Target, a GTP-binding protein from Burkholderiales: MELLNHDLTHEFPQYLGKMSGLKASDAHFSTLCERYDAHNHTITQYEQGKTAIADDALEVMKKERLELKDAIYQLLKAD

Starting antibody Fv, numbered sequentially along its heavy (H:) and light (L:) chains: VH: EVTLKESGPALVKPTQTLTLTCTFSGFSLSTDGIAGGWIRQPPGKALEWLANIDDEDKKDYNPSLKNRLTISKDTSKNQVVLTMTNMDPVDTATYYCARSIGGIFDVWGQGTMVTVSS VL: DIQMTQSPSSLSASVGDRVTITCLASEDIVFYLAWYQQKPGKAPKLLIYARSRLQSGVPSRFSGSGSGTDYTLTISSLQPEDFATYYCQQSFSPPVTFGGGTKVEIK

This is the structural model for those sequences.
């Protein structure tokens, strides 16, 4: 059906409450999530065949998505 | 073959309004995902972003200057226009227009020097 | 606003030298970092975007790296035509902000 396995709620199910709180209170965290969601949307459209892309360009985008995910995780795990 | 050219006055008196026009060639301002932007550079100093306008007419302004800036575009003339009110000698700078993709400025005009003095 | 601090403000180097310019962001900008080259009397020219992606037509001796708040432009073997001022710029969060510039002089 859809390739939503990389949505932030699926990536961080243990942090749903904290994510919601940080999105509301921290502009930097909110921006990180927006950047991640935009990247993930673009990757998902390429993987569903809606837009053509070279394989090496897609791999670069996936590494960038992982970097955004890691930045979000560092803020989620911080006390 | 994309080029941008700034036009406007070289000399402006304090309190006057500056109007600068950027004309795009070799490319349409209607292109999806493309924005027009303005950046200035005082002599010997760093670059300072002023404003962007995107393909859907969303406008973004430097917050320190937002009450003085207006950006608009005329797609039929392939032009982007910047207006800056209440000019002051500290606004003396070279003004560049640039094409923006994702906040990155990939093509720049040659710049136009604007001097603000009595 | 995200502040961008470049160092050094100027440097001198010989042709063939490896040159490194540093850019510090006041907040994590992940990879949303671009580098521009500006020669005297000319407009800036985009060299690198998204931290490490080389703009078309830019020589491979230019490279970018970094993460978090610390970013680096490297010229692997300085050429006479590389005499210029270099600016970093973040595009992570509005407003777009530039570094103060690094002037590279050839000895």
């Amino acid at each position: 059906m859809e390739l939503l396995n990389h949505d932030l709620t699926h990536e961080f199910p243990q942090y749903l409450g904290k994510m919601s709180g940080l999105k509301a209170s921290d502009a930097h965290f909110s921006t990180l999530c927006e950047r991640y969601d935009a990247h993930n949307h673009t990757i998902t459209q390429y993987e569903q065949g809606k837009t053509a892309i070279a394989d090496d360009a897609l791999e670069v985008m996936k590494k960038e998505r992982l970097e955004l995910k890691d930045a979000i995780y560092q803020l989620l795990k911080a006390d | 073959e994309v080029t941008l050219k700034e036009s406007g006055p070289a000399l402006v008196k304090p309190t006057q309004t500056l109007t600068l026009t950027c004309t795009f060639s070799g490319f349409s301002l209607s292109t999806d995902g493309i924005a027009g932007g303005w950046i200035r550079q005082p002599p010997g100093k760093a670059l300072e972003w002023l404003a962007n306008i995107d393909d859907e007419d969303k406008k973004d302004y430097n917050p320190s200057l937002k009450n003085r800036l207006t950006i608009s575009k005329d797609t039929s003339k392939n032009q982007v226009v910047l207006t800056m009110t209440n000019m002051d000698p500290v606004d003396t700078a070279t003004y560049y227009c640039a094409r923006s993709i994702g906040g990155i400025f990939d093509v720049w005009g040659q710049g136009t020097m604007v001097t603000v003095s009595s | 606003d995200i502040q961008m601090t470049q160092s050094p403000s100027s440097l001198s180097a010989s042709v063939g030298d490896r040159v490194t310019i540093t850019c510090l962001a006041s907040e994590d900008i992940v990879f949303y970092l671009a580098w521009y080259q500006q020669k005297p009397g000319k407009a800036p020219k985009l060299l690198i975007y998204a931290r490490s992606r080389l703009q078309s037509g830019v020589p491979s001796r230019f490279s970018g790296s970094g993460s978090g708040t610390d970013y680096t432009l490297t010229i692997s073997s300085l050429q006479p035509e590389d005499f210029a001022t270099y600016y970093c710029q973040q595009s992570f969060s509005p407003p777009v902000t530039f570094g103060g510039g690094t002037k590279v002089e050839i000895k």

All structures and binding effects here are computed predictions, not measurements.

## Mutant 1

What happens on changing H:alanine 35 to glycine in CDR-H1 and H:glycine 102 to aspartate in CDR-H3?

Prediction: The mutant comes out ahead and becomes the baseline. Neither position touches the target steadily before or after, so contacts do not explain the gain.

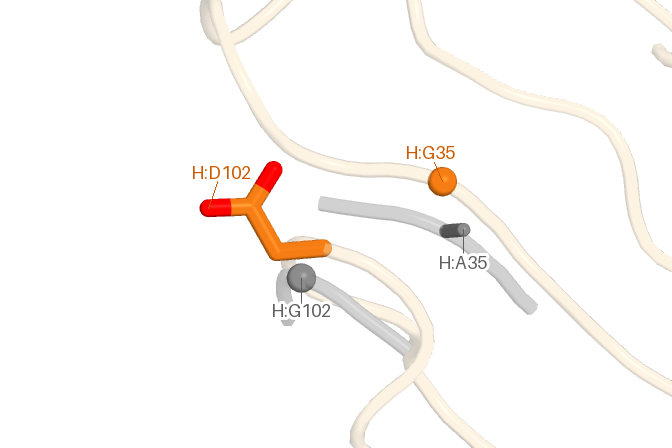
H:alanine 35 to glycine and H:glycine 102 to aspartate, with old side chains gray and new ones orange; target residues, blue elsewhere, are too distant to appear. The close-ups each come from a single predicted structure, whose polar contacts are dashed; only those that persist from model to model count as bonds in the text.

## Mutant 2

What does L:valine 30 to lysine do in CDR-L1?

Prediction: Binding is predicted to be far weaker. L:Val30 rests against target Glu67 and Leu68, whereas the mutant has no reliable pose. A long, charged side chain probably fits this spot poorly, despite the nearby glutamate.

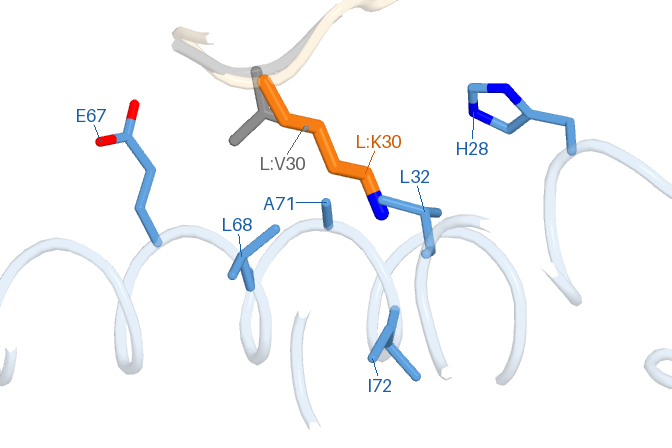
L:valine 30 to lysine, overlaid on the baseline pose near target Glu67, Leu68 and Ala71.

## Mutant 3

How does L:arginine 51 to tyrosine in CDR-L2 fare with L:phenylalanine 92 to isoleucine in CDR-L3?

Prediction: The pair comes out far behind and cannot be placed confidently. In the baseline, L:Arg51 forms a salt bridge with target Glu67, and L:Phe92 lies against target His28, Thr31, Leu32 and Arg35. Either substitution could be responsible.

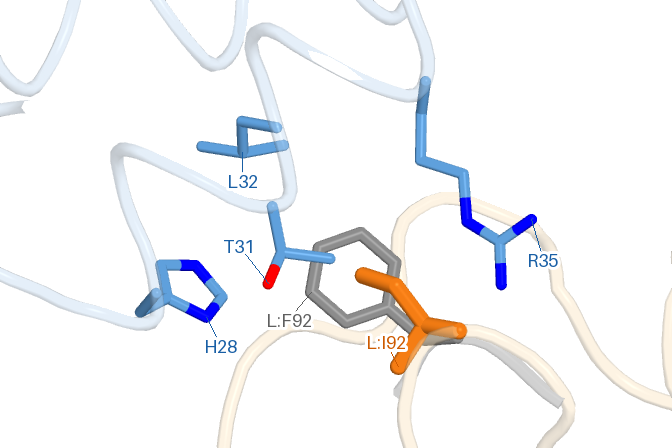
L:phenylalanine 92 to isoleucine, overlaid on the baseline pose beside target His28, Thr31, Leu32 and Arg35.

## Mutant 4

What follows from L:serine 91 to asparagine in CDR-L3?

Prediction: This mutant is predicted to bind more tightly and is carried forward. Both residues make a backbone hydrogen bond to target Arg35, so no new contact accounts for the improvement.

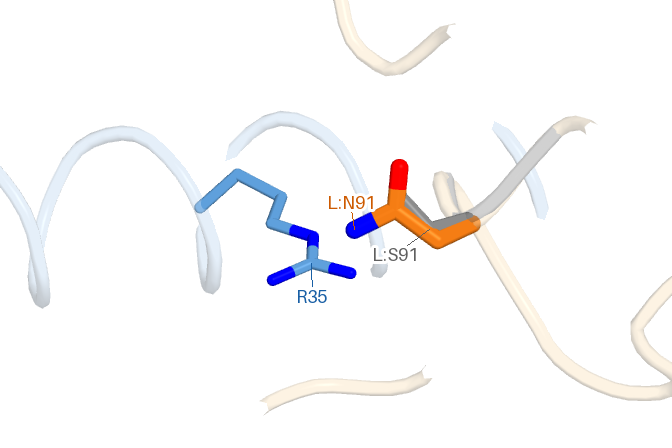
L:serine 91 to asparagine beside target Arg35.

## Mutant 5

What about L:phenylalanine 31 to arginine in CDR-L1 with L:arginine 53 to tyrosine in CDR-L2?

Prediction: Much weaker binding is expected, with no dependable pose. The substitutions remove a ring nestled against target His39, Glu64, Glu67 and Leu68, and a salt bridge to target Glu64. Their separate costs cannot be read from this mutant.

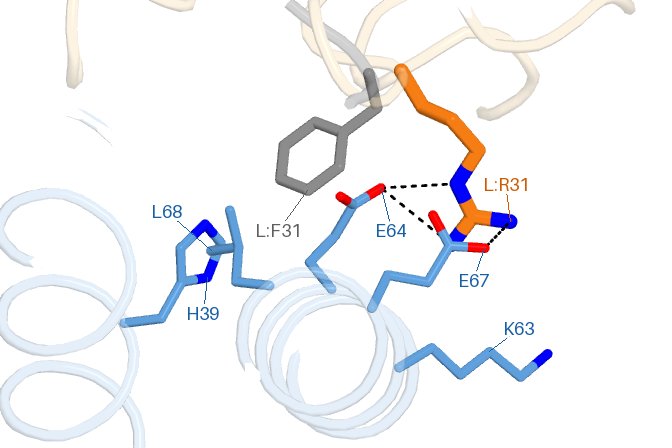
L:phenylalanine 31 to arginine among target His39, Glu64, Glu67 and Leu68.

## Mutant 6

How does L:tyrosine 32 to threonine in CDR-L1 compare?

Prediction: It falls far behind. L:Tyr32 leans on target Arg35 and Leu68, while threonine, presumably too short, only grazes Arg35. L:Val30 gains contact with target Ala71, but L:Asp28 loses its backbone hydrogen bond to target His28, and L:Phe92 parts from target Thr31.

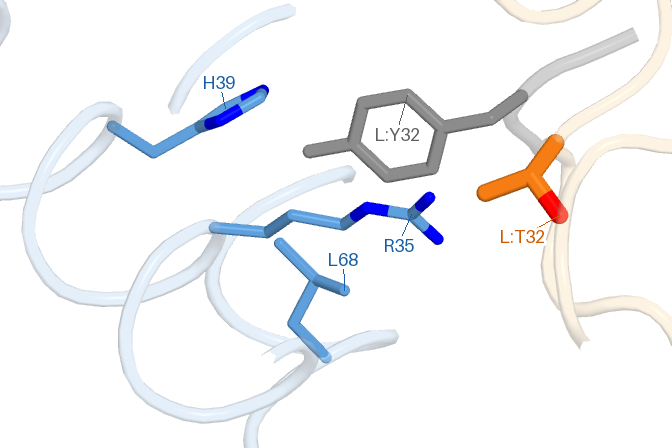
L:tyrosine 32 to threonine near target Arg35, His39 and Leu68.

## Mutant 7

What is the effect of L:phenylalanine 92 to glutamine?

Prediction: The mutant is predicted to bind far more weakly. Glutamine keeps the backbone hydrogen bond to target Arg35 and adds another hydrogen bond to it, but the ring's packing against target His28, Thr31, Leu32 and Arg35 disappears. The pose shifts, and L:Asp28 loses its bond to target His28. Polar bonding seems a poor replacement for this broad aromatic contact.

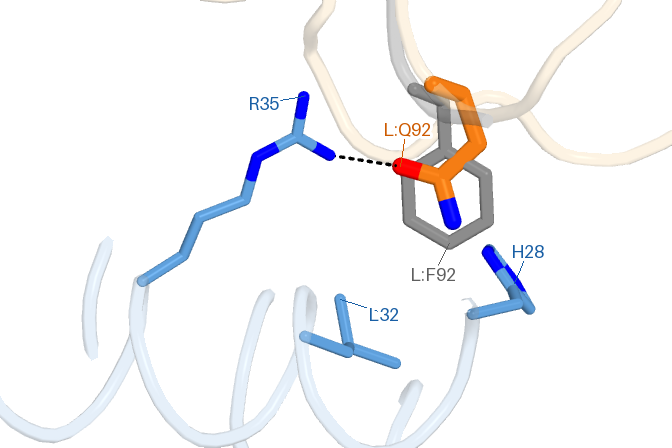
L:phenylalanine 92 to glutamine near target His28, Leu32 and Arg35, with the baseline overlaid on the new pose.

## Mutant 8

Where does L:phenylalanine 31 to lysine land?

Prediction: It lands far behind, without a convincing pose. Lysine might seem suited to target Glu64 and Glu67, but L:Phe31 packs against these residues along with His39 and Leu68. The patch apparently prefers a flat ring to a flexible positive charge.

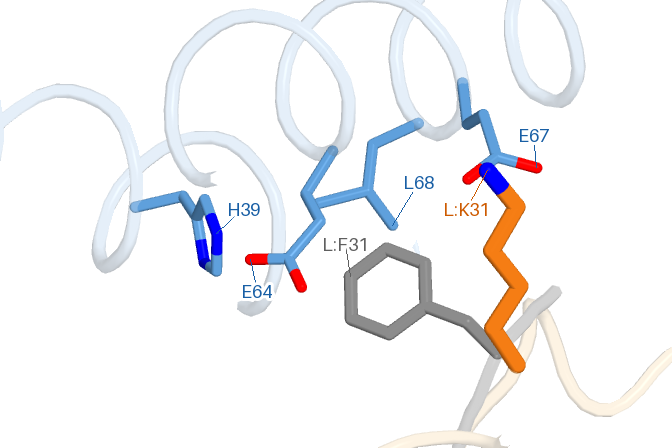
L:phenylalanine 31 to lysine, overlaid on the baseline pose among target His39, Glu64, Glu67 and Leu68.

## Mutant 9

What if L:phenylalanine 31 to histidine accompanies L:asparagine 91 to glutamine?

Prediction: Computed binding is far weaker, and the pose is uncertain. Histidine's smaller, more polar ring may not reproduce the phenylalanine packing, or glutamine may disturb the backbone bond to target Arg35.

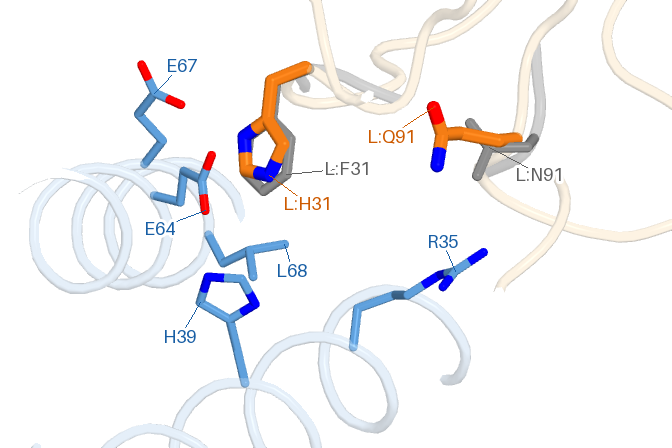
L:phenylalanine 31 to histidine and L:asparagine 91 to glutamine, with target Arg35, His39, Glu64, Glu67 and Leu68.

## Mutant 10

What does L:arginine 51 to asparagine do?

Prediction: It puts the mutant far behind, with no trustworthy placement. Short, neutral asparagine cannot replace the salt bridge to target Glu67, which suggests that this charge pair helps anchor the binder.

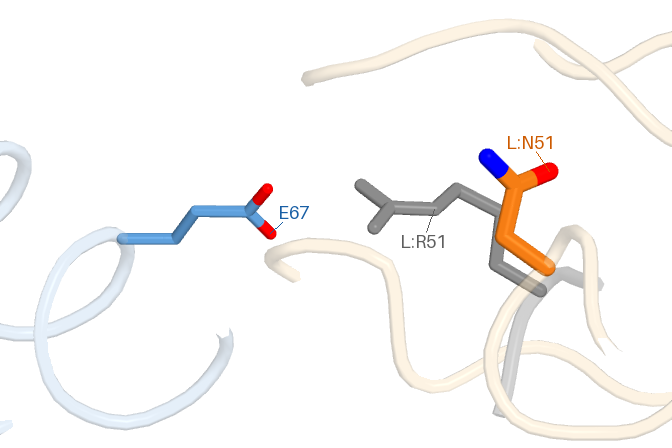
L:arginine 51 to asparagine beside target Glu67.

## Mutant 11

How does L:arginine 53 to histidine fare?

Prediction: It comes out about level, and the baseline keeps arginine. The salt bridge to target Glu64 becomes a hydrogen bond, so a polar partner appears sufficient here.

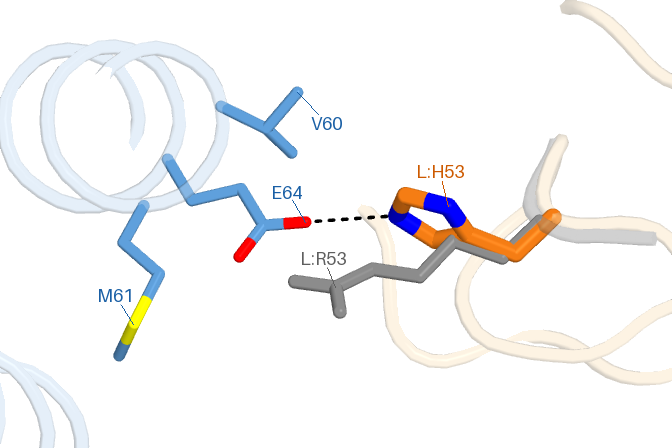
L:arginine 53 to histidine near target Val60, Met61 and Glu64.

## Mutant 12

What comes of H:aspartate 102 to asparagine with L:asparagine 91 to serine?

Prediction: The pair is predicted to bind more weakly. In the current baseline, H:Asp102 forms a salt bridge with target Arg35, which also has the backbone bond from L:Asn91. Both contacts vanish as the pose shifts. Serine already trailed asparagine at L:91, so the cost of removing the charge is unclear.

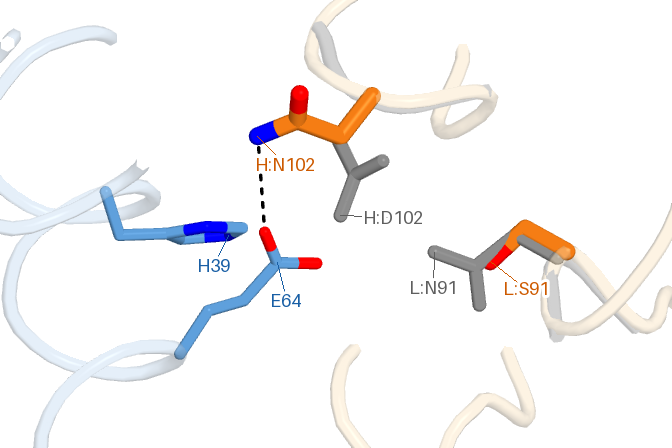
H:aspartate 102 to asparagine and L:asparagine 91 to serine, with target His39 and Glu64 and the baseline overlaid on the new pose.

## Mutant 13

What happens with L:tyrosine 32 to isoleucine?

Prediction: The mutant comes out far behind and finds no clear pose. As with threonine, a branched side chain seems unable to replace the ring against target Arg35 and Leu68, even when hydrophobic.

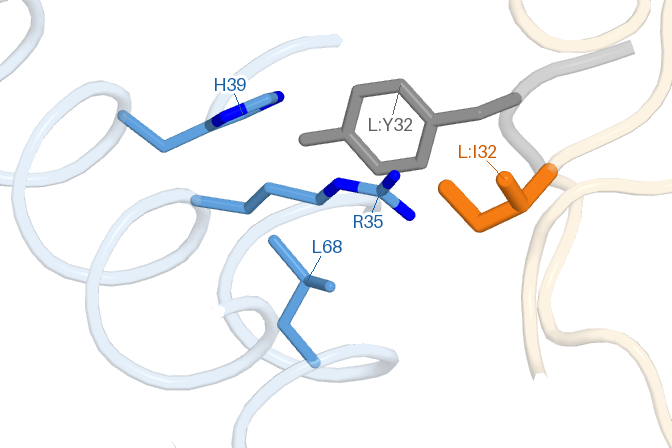
L:tyrosine 32 to isoleucine near target Arg35, His39 and Leu68.

## Mutant 14

How does H:glycine 33 to glutamate in CDR-H1 combine with L:asparagine 91 to aspartate?

Prediction: Modelled binding is much weaker. The pose shifts, although L:Asp91 keeps the backbone bond to target Arg35 and H:33 has no lasting target contact either way. The contacts leave the loss unexplained, and either new acid might unsettle the loops.

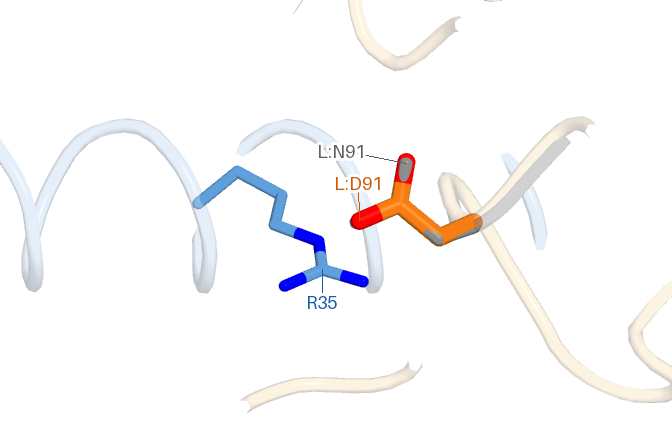
L:asparagine 91 to aspartate beside target Arg35.

## Mutant 15

What about L:glutamate 27 to leucine with L:phenylalanine 31 to tyrosine, both in CDR-L1?

Prediction: The result is roughly a tie, and neither is kept. Leucine settles against target His28, which glutamate only brushes in the baseline. Tyrosine retains packing with target Glu64, Glu67 and Leu68 but loses His39. The similar ring seems tolerated, though the two effects could offset each other.

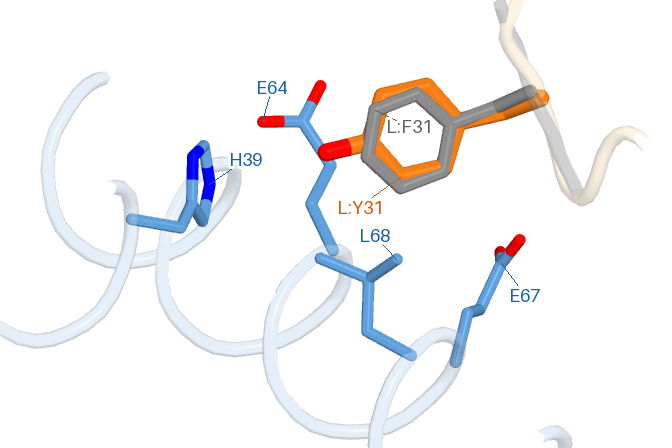
L:phenylalanine 31 to tyrosine among target His39, Glu64, Glu67 and Leu68.

## Mutant 16

Where does L:valine 96 to tyrosine in CDR-L3 land?

Prediction: It comes out ahead and becomes the baseline. Neither residue contacts the target consistently, so the reason is unclear. The larger ring might support the neighbouring loops.

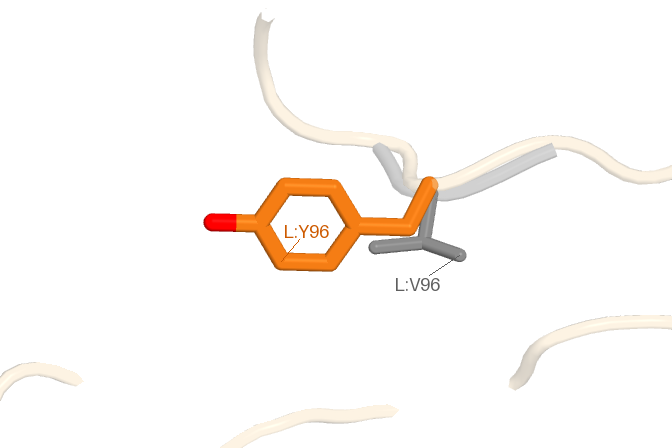
L:valine 96 to tyrosine, with no target residue close enough to show.

## Mutant 17

What follows from L:aspartate 28 to asparagine in CDR-L1 with L:serine 93 to alanine in CDR-L3?

Prediction: The mutant is predicted to bind more tightly, and both substitutions are kept. L:28 retains its backbone hydrogen bond to target His28, and L:93 still only skims target Thr31. These unchanged contacts neither explain the gain nor assign it to one substitution.

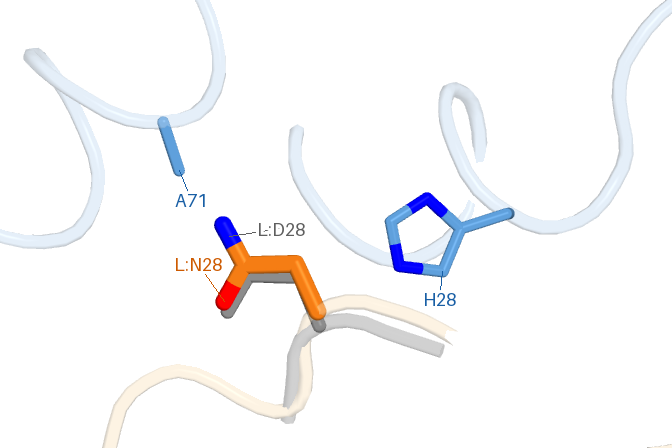
L:aspartate 28 to asparagine near target His28 and Ala71.

## Which design leads overall?

Mutant 17 comes out far ahead of the start in the prediction, with a confidently modelled interface. It carries H:Gly35, H:Asp102, L:Asn28, L:Asn91, L:Ala93 and L:Tyr96.

Its sequence: VH: EVTLKESGPALVKPTQTLTLTCTFSGFSLSTDGIGGGWIRQPPGKALEWLANIDDEDKKDYNPSLKNRLTISKDTSKNQVVLTMTNMDPVDTATYYCARSIDGIFDVWGQGTMVTVSS VL: DIQMTQSPSSLSASVGDRVTITCLASENIVFYLAWYQQKPGKAPKLLIYARSRLQSGVPSRFSGSGSGTDYTLTISSLQPEDFATYYCQQNFAPPYTFGGGTKVEIK

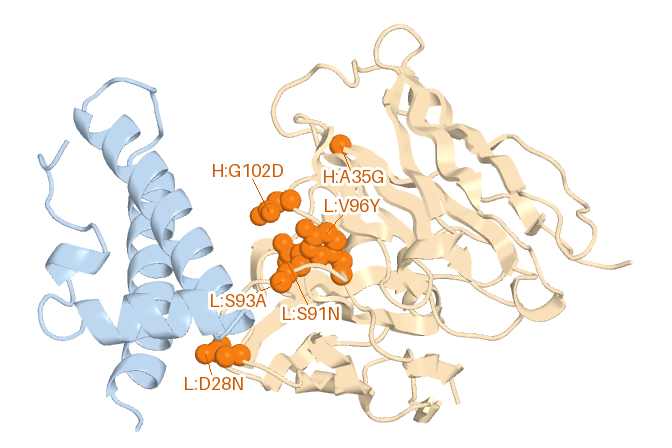
The whole complex, with the target pale blue, the binder pale orange and side chains that differ from the start as orange spheres.

## What does this target want from a binder?

The predictions favor light-chain aromatic rings laid against the target's helices: L:Phe31 on His39, Glu64 and Leu68, L:Tyr32 on Arg35 and Leu68, and L:Phe92 across His28, Thr31, Leu32 and Arg35. Compact, nonpolar L:Val30 adds packing against target Glu67 and Leu68.

Around these, they favor L:Arg51 opposite target Glu67, and arginine or histidine at L:53 opposite target Glu64. Target Arg35 takes a salt bridge from H:Asp102 and a backbone bond from L:Asn91, while L:Asn28 bonds to target His28. L:Tyr96 is favored even without a steady contact.

They disfavor lysine at L:30 or L:31, trading the rings at L:32 or L:92 for smaller branched or polar side chains, and giving up the salt bridge at L:51.